Side-chain swaps in a nanobody against RraB

Our starting design was a nanobody of 118 residues, modelled with all three CDR loops and part of its framework lying against the strands and neighbouring loops of its target, the ribonuclease E inhibitor RraB from Sphingomonas. Every structure and binding outcome here was predicted by computer, and none was measured.

Target sequence: MPNQPNTPIDEARFEAEWEQDQELLAQLAANGDVATIARTVDVSFIGREQALEVLAEAAEDLGFEFGQFVPDEDAEEEGQWRLDLDIVQTIEPEAVKALTRKCLEIEATYSGVEYDGWGCMATTGAND

Starting nanobody: QVQLQESGGGLVQAGGSLRLSCAASGSISGATATGWYRQAPGKEREFVAAIYYNGHTNYADSVKGRFTISRDNAKNTVYLQMNSLKPEDTAVYYCAVLFPSHRGKDYWGQGTQVTVSS

Predicted starting complex, target first:
């Protein structure tokens, strides 16, 4: 993918994020989630407003839909904002690893942007 | 920290209607999604409906066309309008709220019983 985020990421950081991802996956499974069902997954990035505006403009080219862009009222730093982006996918382990790598590549590519994790509503098999 | 309380459950005859409410103790205007799940005795908890920040809704196939989810951010409340109820809808209904990402641990209510008699 030309001009997509392909900056090498810190593998130790990836492993730390993957550990947190596994805890979330376990929580979702305990609540009845079926990982093979596609659902809306949100990803969050934090940083200064201007830095996140650059990412927000690129979001569709990166494969995301815009979610929300608000001041991060829980931040320890003044002037911190949060950008939430959406993608429809499964949460099978390889899909989550790919998403986490992609988000860390975005963090490494966009100056002033920090990846802050992903989430989704528990998606059960009731749609069958 | 948000606490959720469901209400509006009860006993209703098949074909009837109920409206469930989920009152939040704090603001839900920043939530990524809010939704409803249900659990019948001896069964796994299952998804019913969700409404996302951008207004998109999603429904389980078994309730499409009969149930409508909505929210009122000014009242910190999420609603589930349930029409054309069937005995198969009998369950404890739980409200859930998802906040963004690493702070996005699901918050769950304690549940409200819905019983549909034939």
């Amino acid at each position: 993918m030309p001009n997509q985020p392909n900056t090498p990421i810190d593998e130790a950081r990836f492993e730390a994020e993957w550990e947190q991802d596994q805890e979330l996956l376990a929580q979702l499974a305990a609540n009845g989630d079926v990982a093979t069902i596609a659902r809306t997954v949100d990803v969050s990035f934090i940083g200064r407003e201007q830095a996140l505006e650059v990412l927000a403009e690129a979001a569709e080219d990166l494969g995301f839909e815009f979610g929300q862009f608000v001041p991060d009222e829980d931040a320890e730093e003044e002037g911190q904002w949060r950008l939430d982006l959406d993608i429809v996918q499964t949460i099978e382990p390889e899909a989550v690893k790919a998403l986490t790598r992609k988000c860390l590549e975005i963090e490494a590519t966009y100056s002033g942007v920090e990846y802050d994790g992903w989430g989704c509503m528990a998606t059960t098999g009731a749609n069958d | 920290q948000v606490q959720l309380q469901e209400s509006g459950g009860g006993l209703v005859q098949a074909g009837g209607s109920l409206r469930l409410s989920c009152a939040a103790s704090g603001s839900i205007s920043g939530a990524t999604a809010t939704g409803w799940y249900r659990q019948a005795p001896g069964k796994e908890r299952e998804f019913v409906a969700a409404i996302y920040y951008n207004g998109h809704t999603n429904y389980a196939d078994s309730v499409k066309g009969r149930f409508t989810i909505s929210r009122d951010n000014a009242k910190n409340t999420v609603y589930l309008q349930m029409n054309s109820l069937k005995p198969e809808d009998t369950a404890v209904y739980y409200c859930a709220v998802l906040f963004p990402s690493h702070r996005g641990k699901d918050y769950w209510g304690q549940g409200t019983q819905v019983t549909v008699s034939s």

Residues are numbered sequentially along each chain, without an antibody numbering scheme. At the outset, the binder's A33, Y37 and L98 gathered around target M121, while its framework residues Y37 and F47 hydrogen-bonded to target A122 and T124. Along the strands, binder T32 rested on target D42, binder Y53 on target G67 and Q68, and binder P100 on target R82 and D84. Each mutant was built on the best design so far, which I'll call the template.

Following G30S, in CDR1, the complex was predicted to be more stable. Like the glycine, the serine hydrogen-bonded through its backbone to target Q68, while binder R103 lost a salt bridge to target D116. Those contacts don't explain the gain, though serine may have steadied a flexible loop. This mutant became the template.

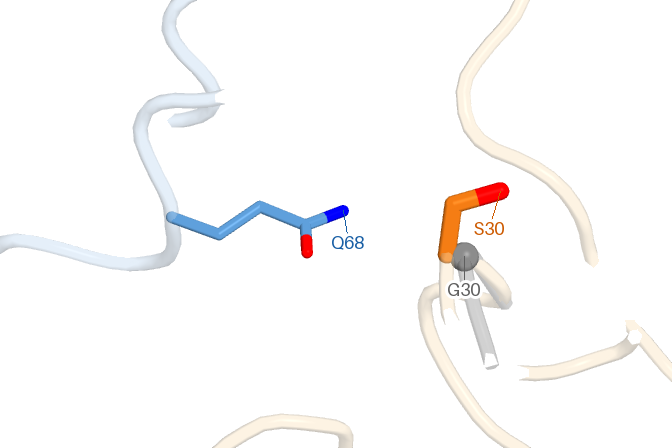
G30S beside target Q68, with the old side chain in gray, the new one in orange and the target in blue. Only one of the repeated predictions is pictured each time, with dashes for its possible hydrogen bonds; only those that persist from model to model count as bonds in the text.

S30P rendered the binder far less potent in the prediction. The serine's backbone had bonded to target Q68, but with proline no reliable binding arrangement emerged. Proline lacks an amide hydrogen and restricts the backbone, either of which could have upset that bond. S30 stayed.

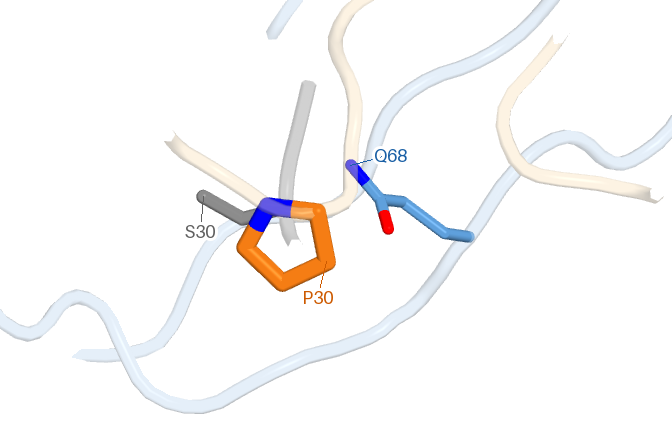
S30P near target Q68, with the mutant laid onto the template's pose.

The S101G mutant was compared with the template, and its predicted binding was better. This CDR3 serine had only grazed target S44 and D116. Glycine brushed those and also target D42, R82, G117 and W118, so shedding the side chain perhaps let the loop settle along the strands. The swap was carried forward.

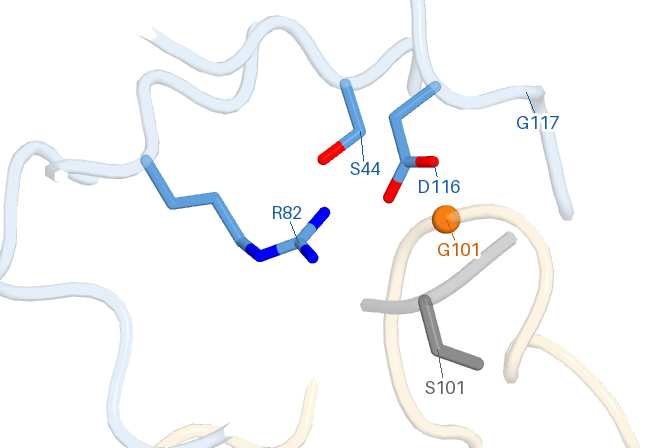
S101G with target S44, R82, D116 and G117.

H56R+D106T likely favored complex formation. In CDR2, H56 had had no lasting partner, whereas the longer arginine hydrogen-bonded to target T40. In CDR3, D106 had bonded to target Q27 and N31, whereas threonine merely skimmed target C120. Both swaps made the binder's charge more positive, which may suit this acidic target, but neither was tested alone. Both entered the template.

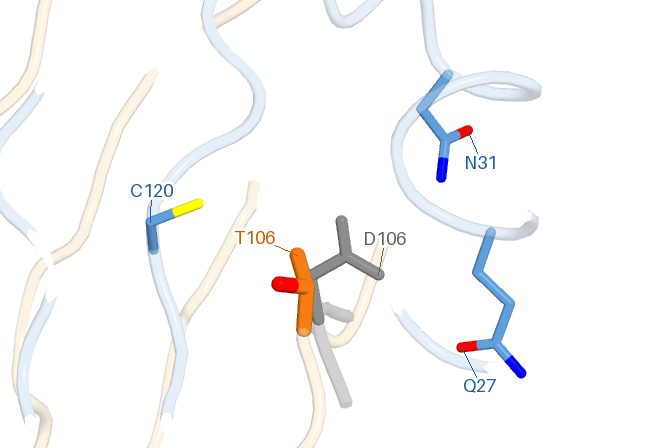
D106T with target Q27, N31 and C120.

Following Y59D, the modelled complex was about equally stable. Neither tyrosine nor aspartate kept up any contact with the target from this CDR2 position, which probably explains why such different chemistry mattered so little. The template kept Y59.

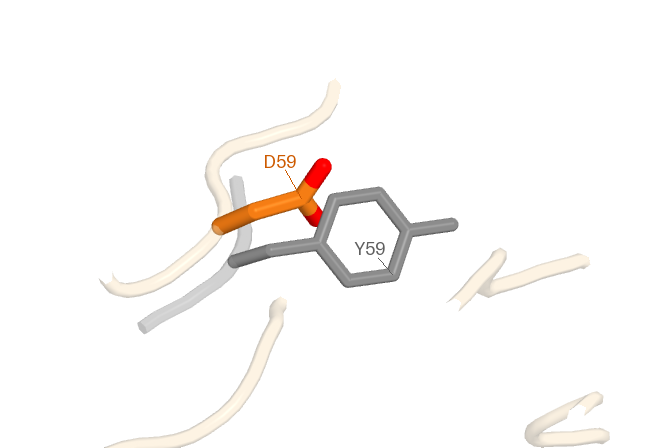
Y59D, with no target residue close enough to draw.

S27Y+Y53L left the binder with far lower predicted potency. S27, in CDR1, had only brushed target E73, but Y53, in CDR2, had lain across target G67, Q68, D84 and D86 and hydrogen-bonded to D86. The mutant could not be placed with confidence. Losing the ring and hydroxyl of Y53 is the natural suspect, although the added bulk at 27 may have contributed. Neither swap was kept.

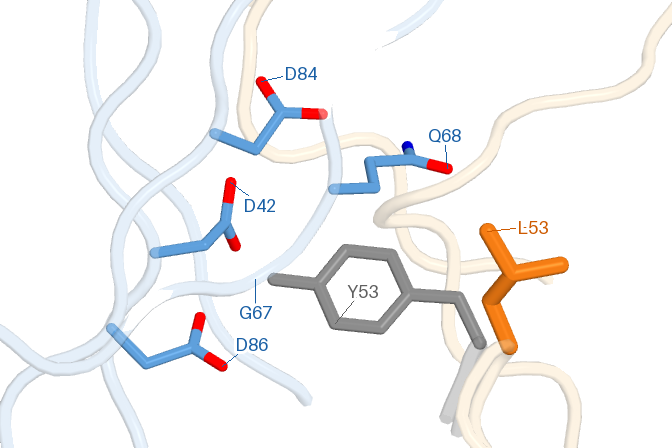
Y53L laid onto the template's pose, with target D42, G67, Q68, D84 and D86.

Set against the template, G35P was predicted to bind far worse. The CDR1 glycine had just reached target M121. Proline pressed against it, but the binder shifted: its T32 left target D42, its Y37 left target M121, and its Y53 lost the bond to target D86. A closer local contact apparently came at the expense of the wider fit, and G35 remained.

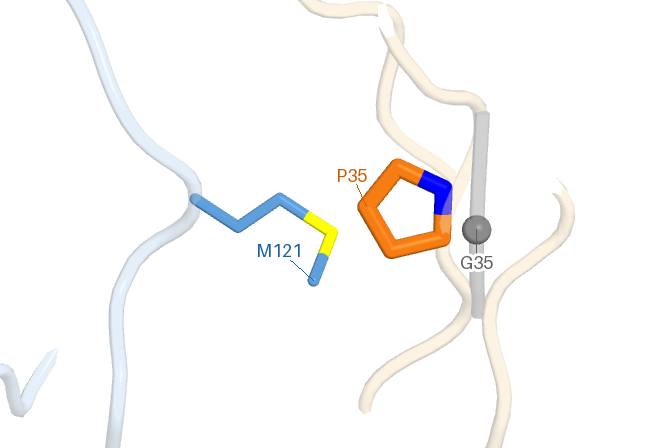
G35P beside target M121.

Y59L+P100K likely disfavored complex formation, and by a wide margin. Binder Y59 had had no steady partner, while P100, in CDR3, had sat against target R82 and D84. The mutant found no dependable pose. Since position 59 had tolerated aspartate, suspicion falls on trading a compact, rigid proline for a long, charged lysine, though this pair cannot prove it. The template stood.

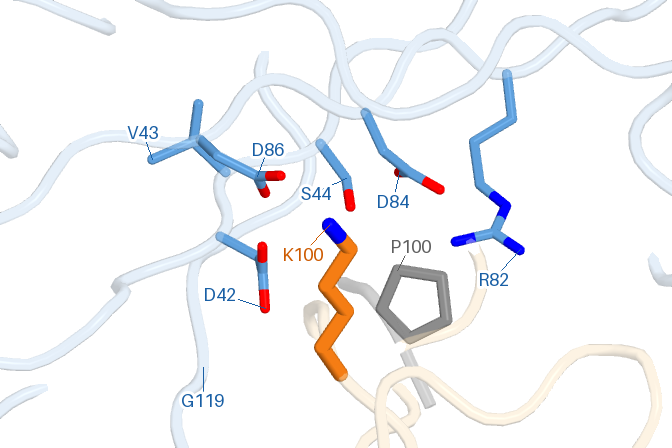
P100K among target D42, S44, R82, D84 and D86.

Following P100L alone, the computed complex was far less stable. Leucine still met target D84, but exchanged target R82 for D42 and G119. Binder R45 gained contact with target N31, and binder Y53 bonded to the backbone of target G67 in place of D86. Meanwhile, binder S30 lost its bond to target Q68, and binder T32 came off target D42. Proline's shape seemingly helped the other loops sit in place, so its role went beyond its own contacts. P100 was retained.

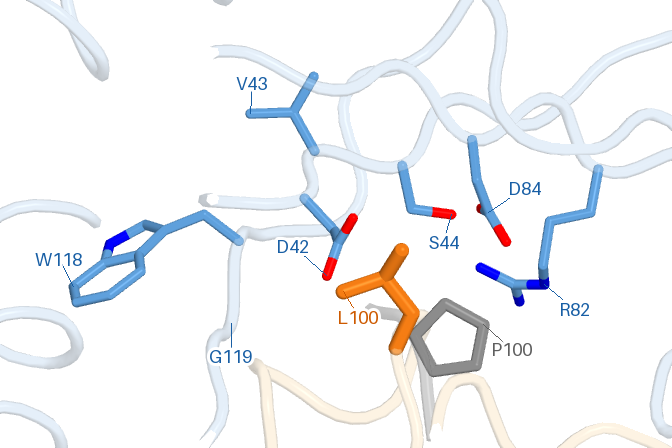
P100L among target D42, R82, D84 and G119.

G35L made the binder far less potent, according to the prediction. Where glycine had lightly touched target M121, leucine gave no credible docking. A hydrophobic side chain would ordinarily suit methionine, but here there was probably no room for one. The swap was dropped.

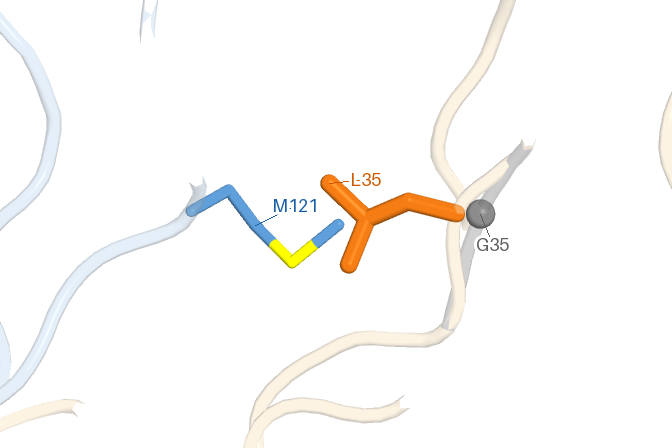
G35L laid onto the template's pose, beside target M121.

The S30H+T34W mutant was judged worse than the template in predicted binding. Histidine preserved the backbone bond to target Q68 and leaned on target E73, while tryptophan, like the threonine before it, scarcely met target M121. Binder G101 also gained a backbone bond to target S44. The contacts don't account for the decline, though extra bulk may have strained CDR1. Neither swap went forward.

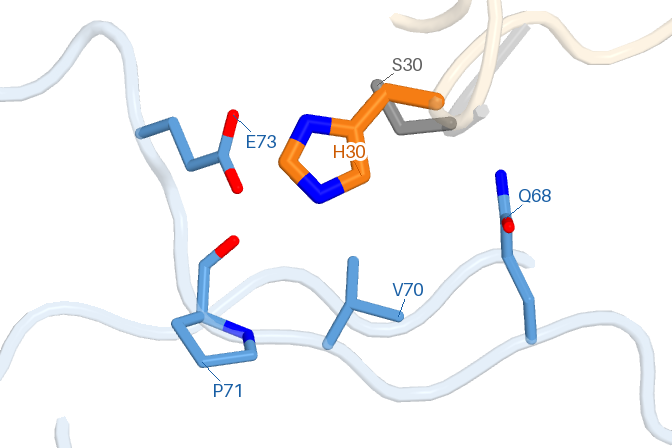
S30H with target Q68, V70, P71 and E73.

S30N+A50N likely left complex formation about unaffected. N30 gave up the backbone bond to target Q68 and only skirted Q68 and E73, while position 50, in CDR2, stayed at the fringe of target M121. Binder Y53 let go of target D86 and bonded to the backbone of target G67, and binder D61 met target N127. Gains and losses may have cancelled, and the template was unchanged.

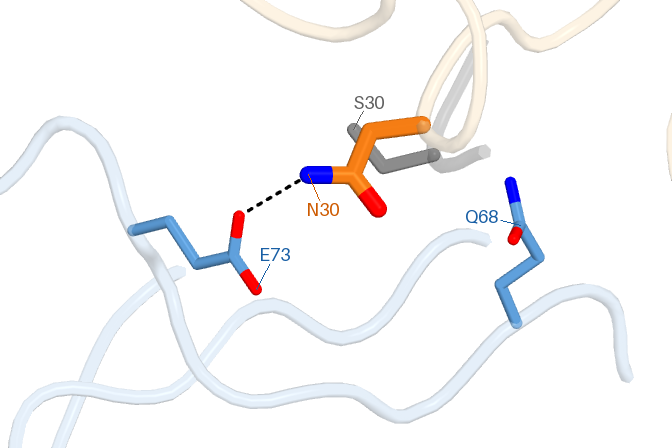
S30N with target Q68 and E73.

Following T32G+H102R, the complex was predicted to be less stable. Glycine removed the threonine's contact with target D42. In CDR3, arginine kept the histidine's packing and backbone pairing with target D116, but replaced its hydrogen bond to target Q20 with a salt bridge to target E17. Binder G101 gained a bond to target S44, while binder P100 slipped off target R82. Either swap could have been responsible, and both were set aside.

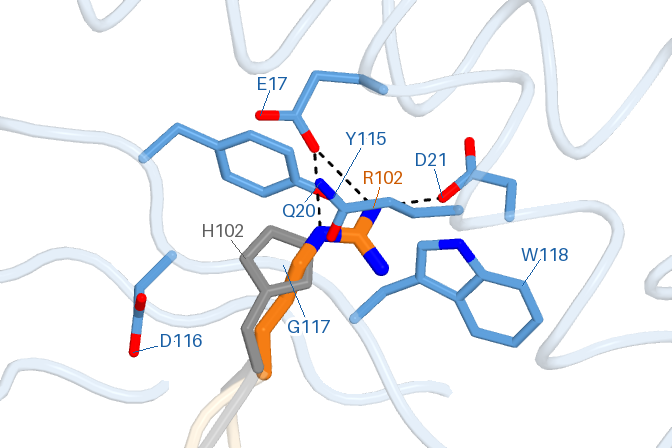
H102R with target E17, Q20, D116 and their neighbours.

A33E sharply reduced the binder's predicted potency. Glutamate lay against target M121 as the CDR1 alanine had, and binder Y53 lost its packing against target D86. Forcing a larger, charged group against a methionine, on an already acidic target, was plausibly costly. A33 stayed.

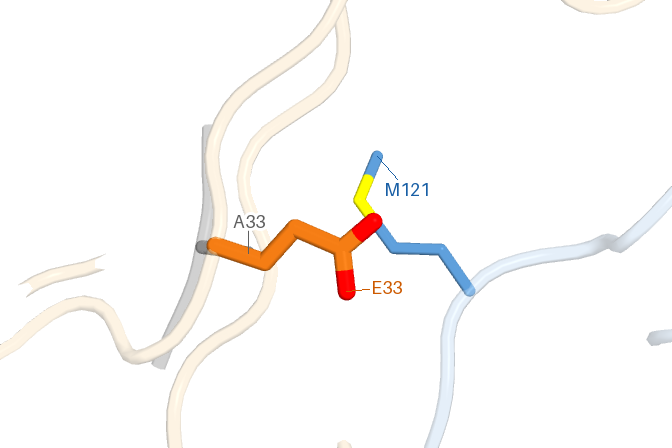
A33E beside target M121.

Weighed against the template, S30G+H102G came out worse in computed binding. G30 lost the bond to target Q68 and only grazed Q68 and R82. G102 kept the backbone pairing with target D116, but lost the histidine's packing there and its bond to target Q20. Elsewhere, binder G101 bonded to target S44, and binder Y53 stopped resting on target D86. The histidine side chain may matter, but this mutant also undid an earlier gain at position 30. It was not kept.

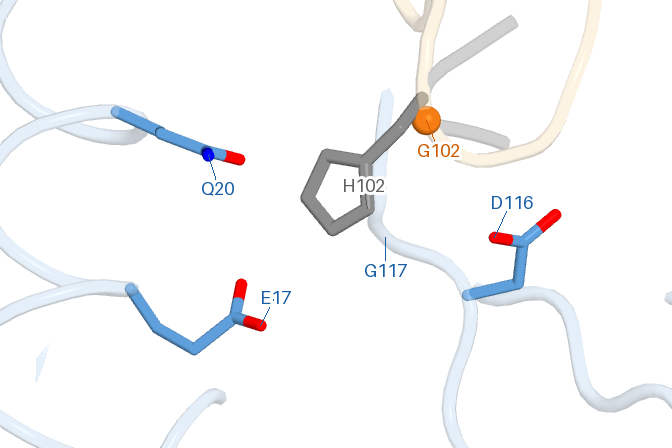
H102G with target E17, Q20, D116 and G117.

G35F was predicted to strongly disfavor complex formation. Glycine's faint contact with target M121 gave way to a binder with no trustworthy placement. Together with proline and leucine, the aromatic ring suggested a site too tight for added bulk. The template held.

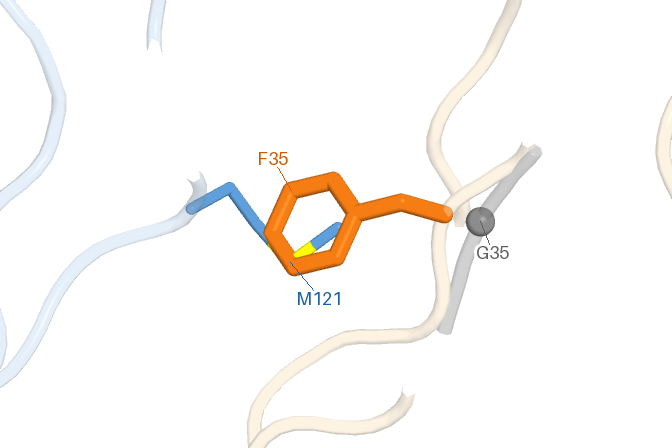
G35F laid onto the template's pose, beside target M121.

Following S27L, the modelled complex was less stable. Leucine, like serine, hardly reached target E73. Binder S62 and G101 gained hydrogen bonds to target D128 and S44 respectively, while binder Y53 lost its packing on target D86. The cause is unclear, though a greasy side chain may be ill suited to this polar edge. S27 was retained.

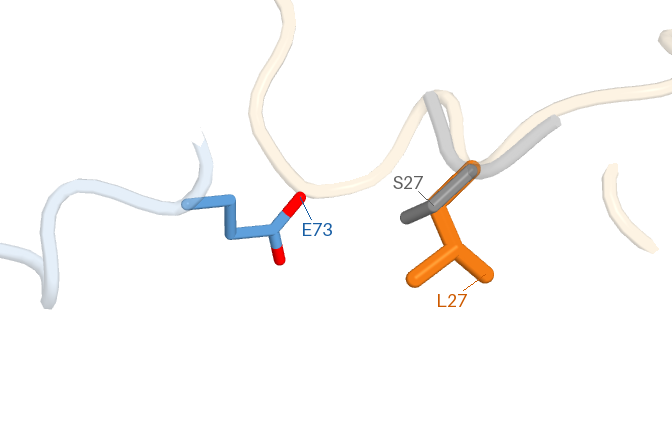
S27L near target E73.

The best design overall was therefore G30S+H56R+S101G+D106T. Its predicted binding was far better than the starting design's, and its interface was modelled with confidence.

Final nanobody: QVQLQESGGGLVQAGGSLRLSCAASGSISSATATGWYRQAPGKEREFVAAIYYNGRTNYADSVKGRFTISRDNAKNTVYLQMNSLKPEDTAVYYCAVLFPGHRGKTYWGQGTQVTVSS

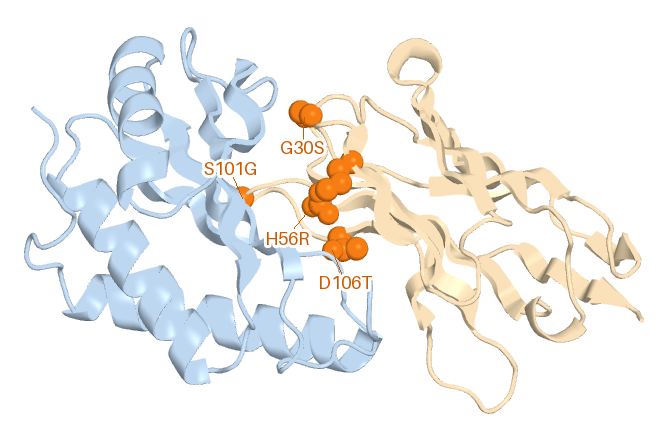
The whole final complex, with the target in pale blue, the binder in pale orange and the side chains that differ from the start as orange spheres.

So what did this target want from a binder? Around target M121, the predictions favored small binder residues, A33 and G35, alongside the larger Y37 and L98, which were never varied. On the strands, they favored a rigid P100 against target R82 and D84. They were also consistent with keeping the binder's aromatic Y53 bonded to target D86, its T32 on target D42, and its H102 at target Q20 and D116, though these were only changed in pairs.

The predicted gains came from serine at binder position 30, glycine at 101, and arginine at 56 together with threonine at 106. The predictions argued against bulk at 35, glutamate at 33, proline at 30, leucine at 27 and replacing the proline at 100. Several mutants added a hydrogen bond or salt bridge and still fared worse, so a new contact was best judged by what happened to the rest of the interface.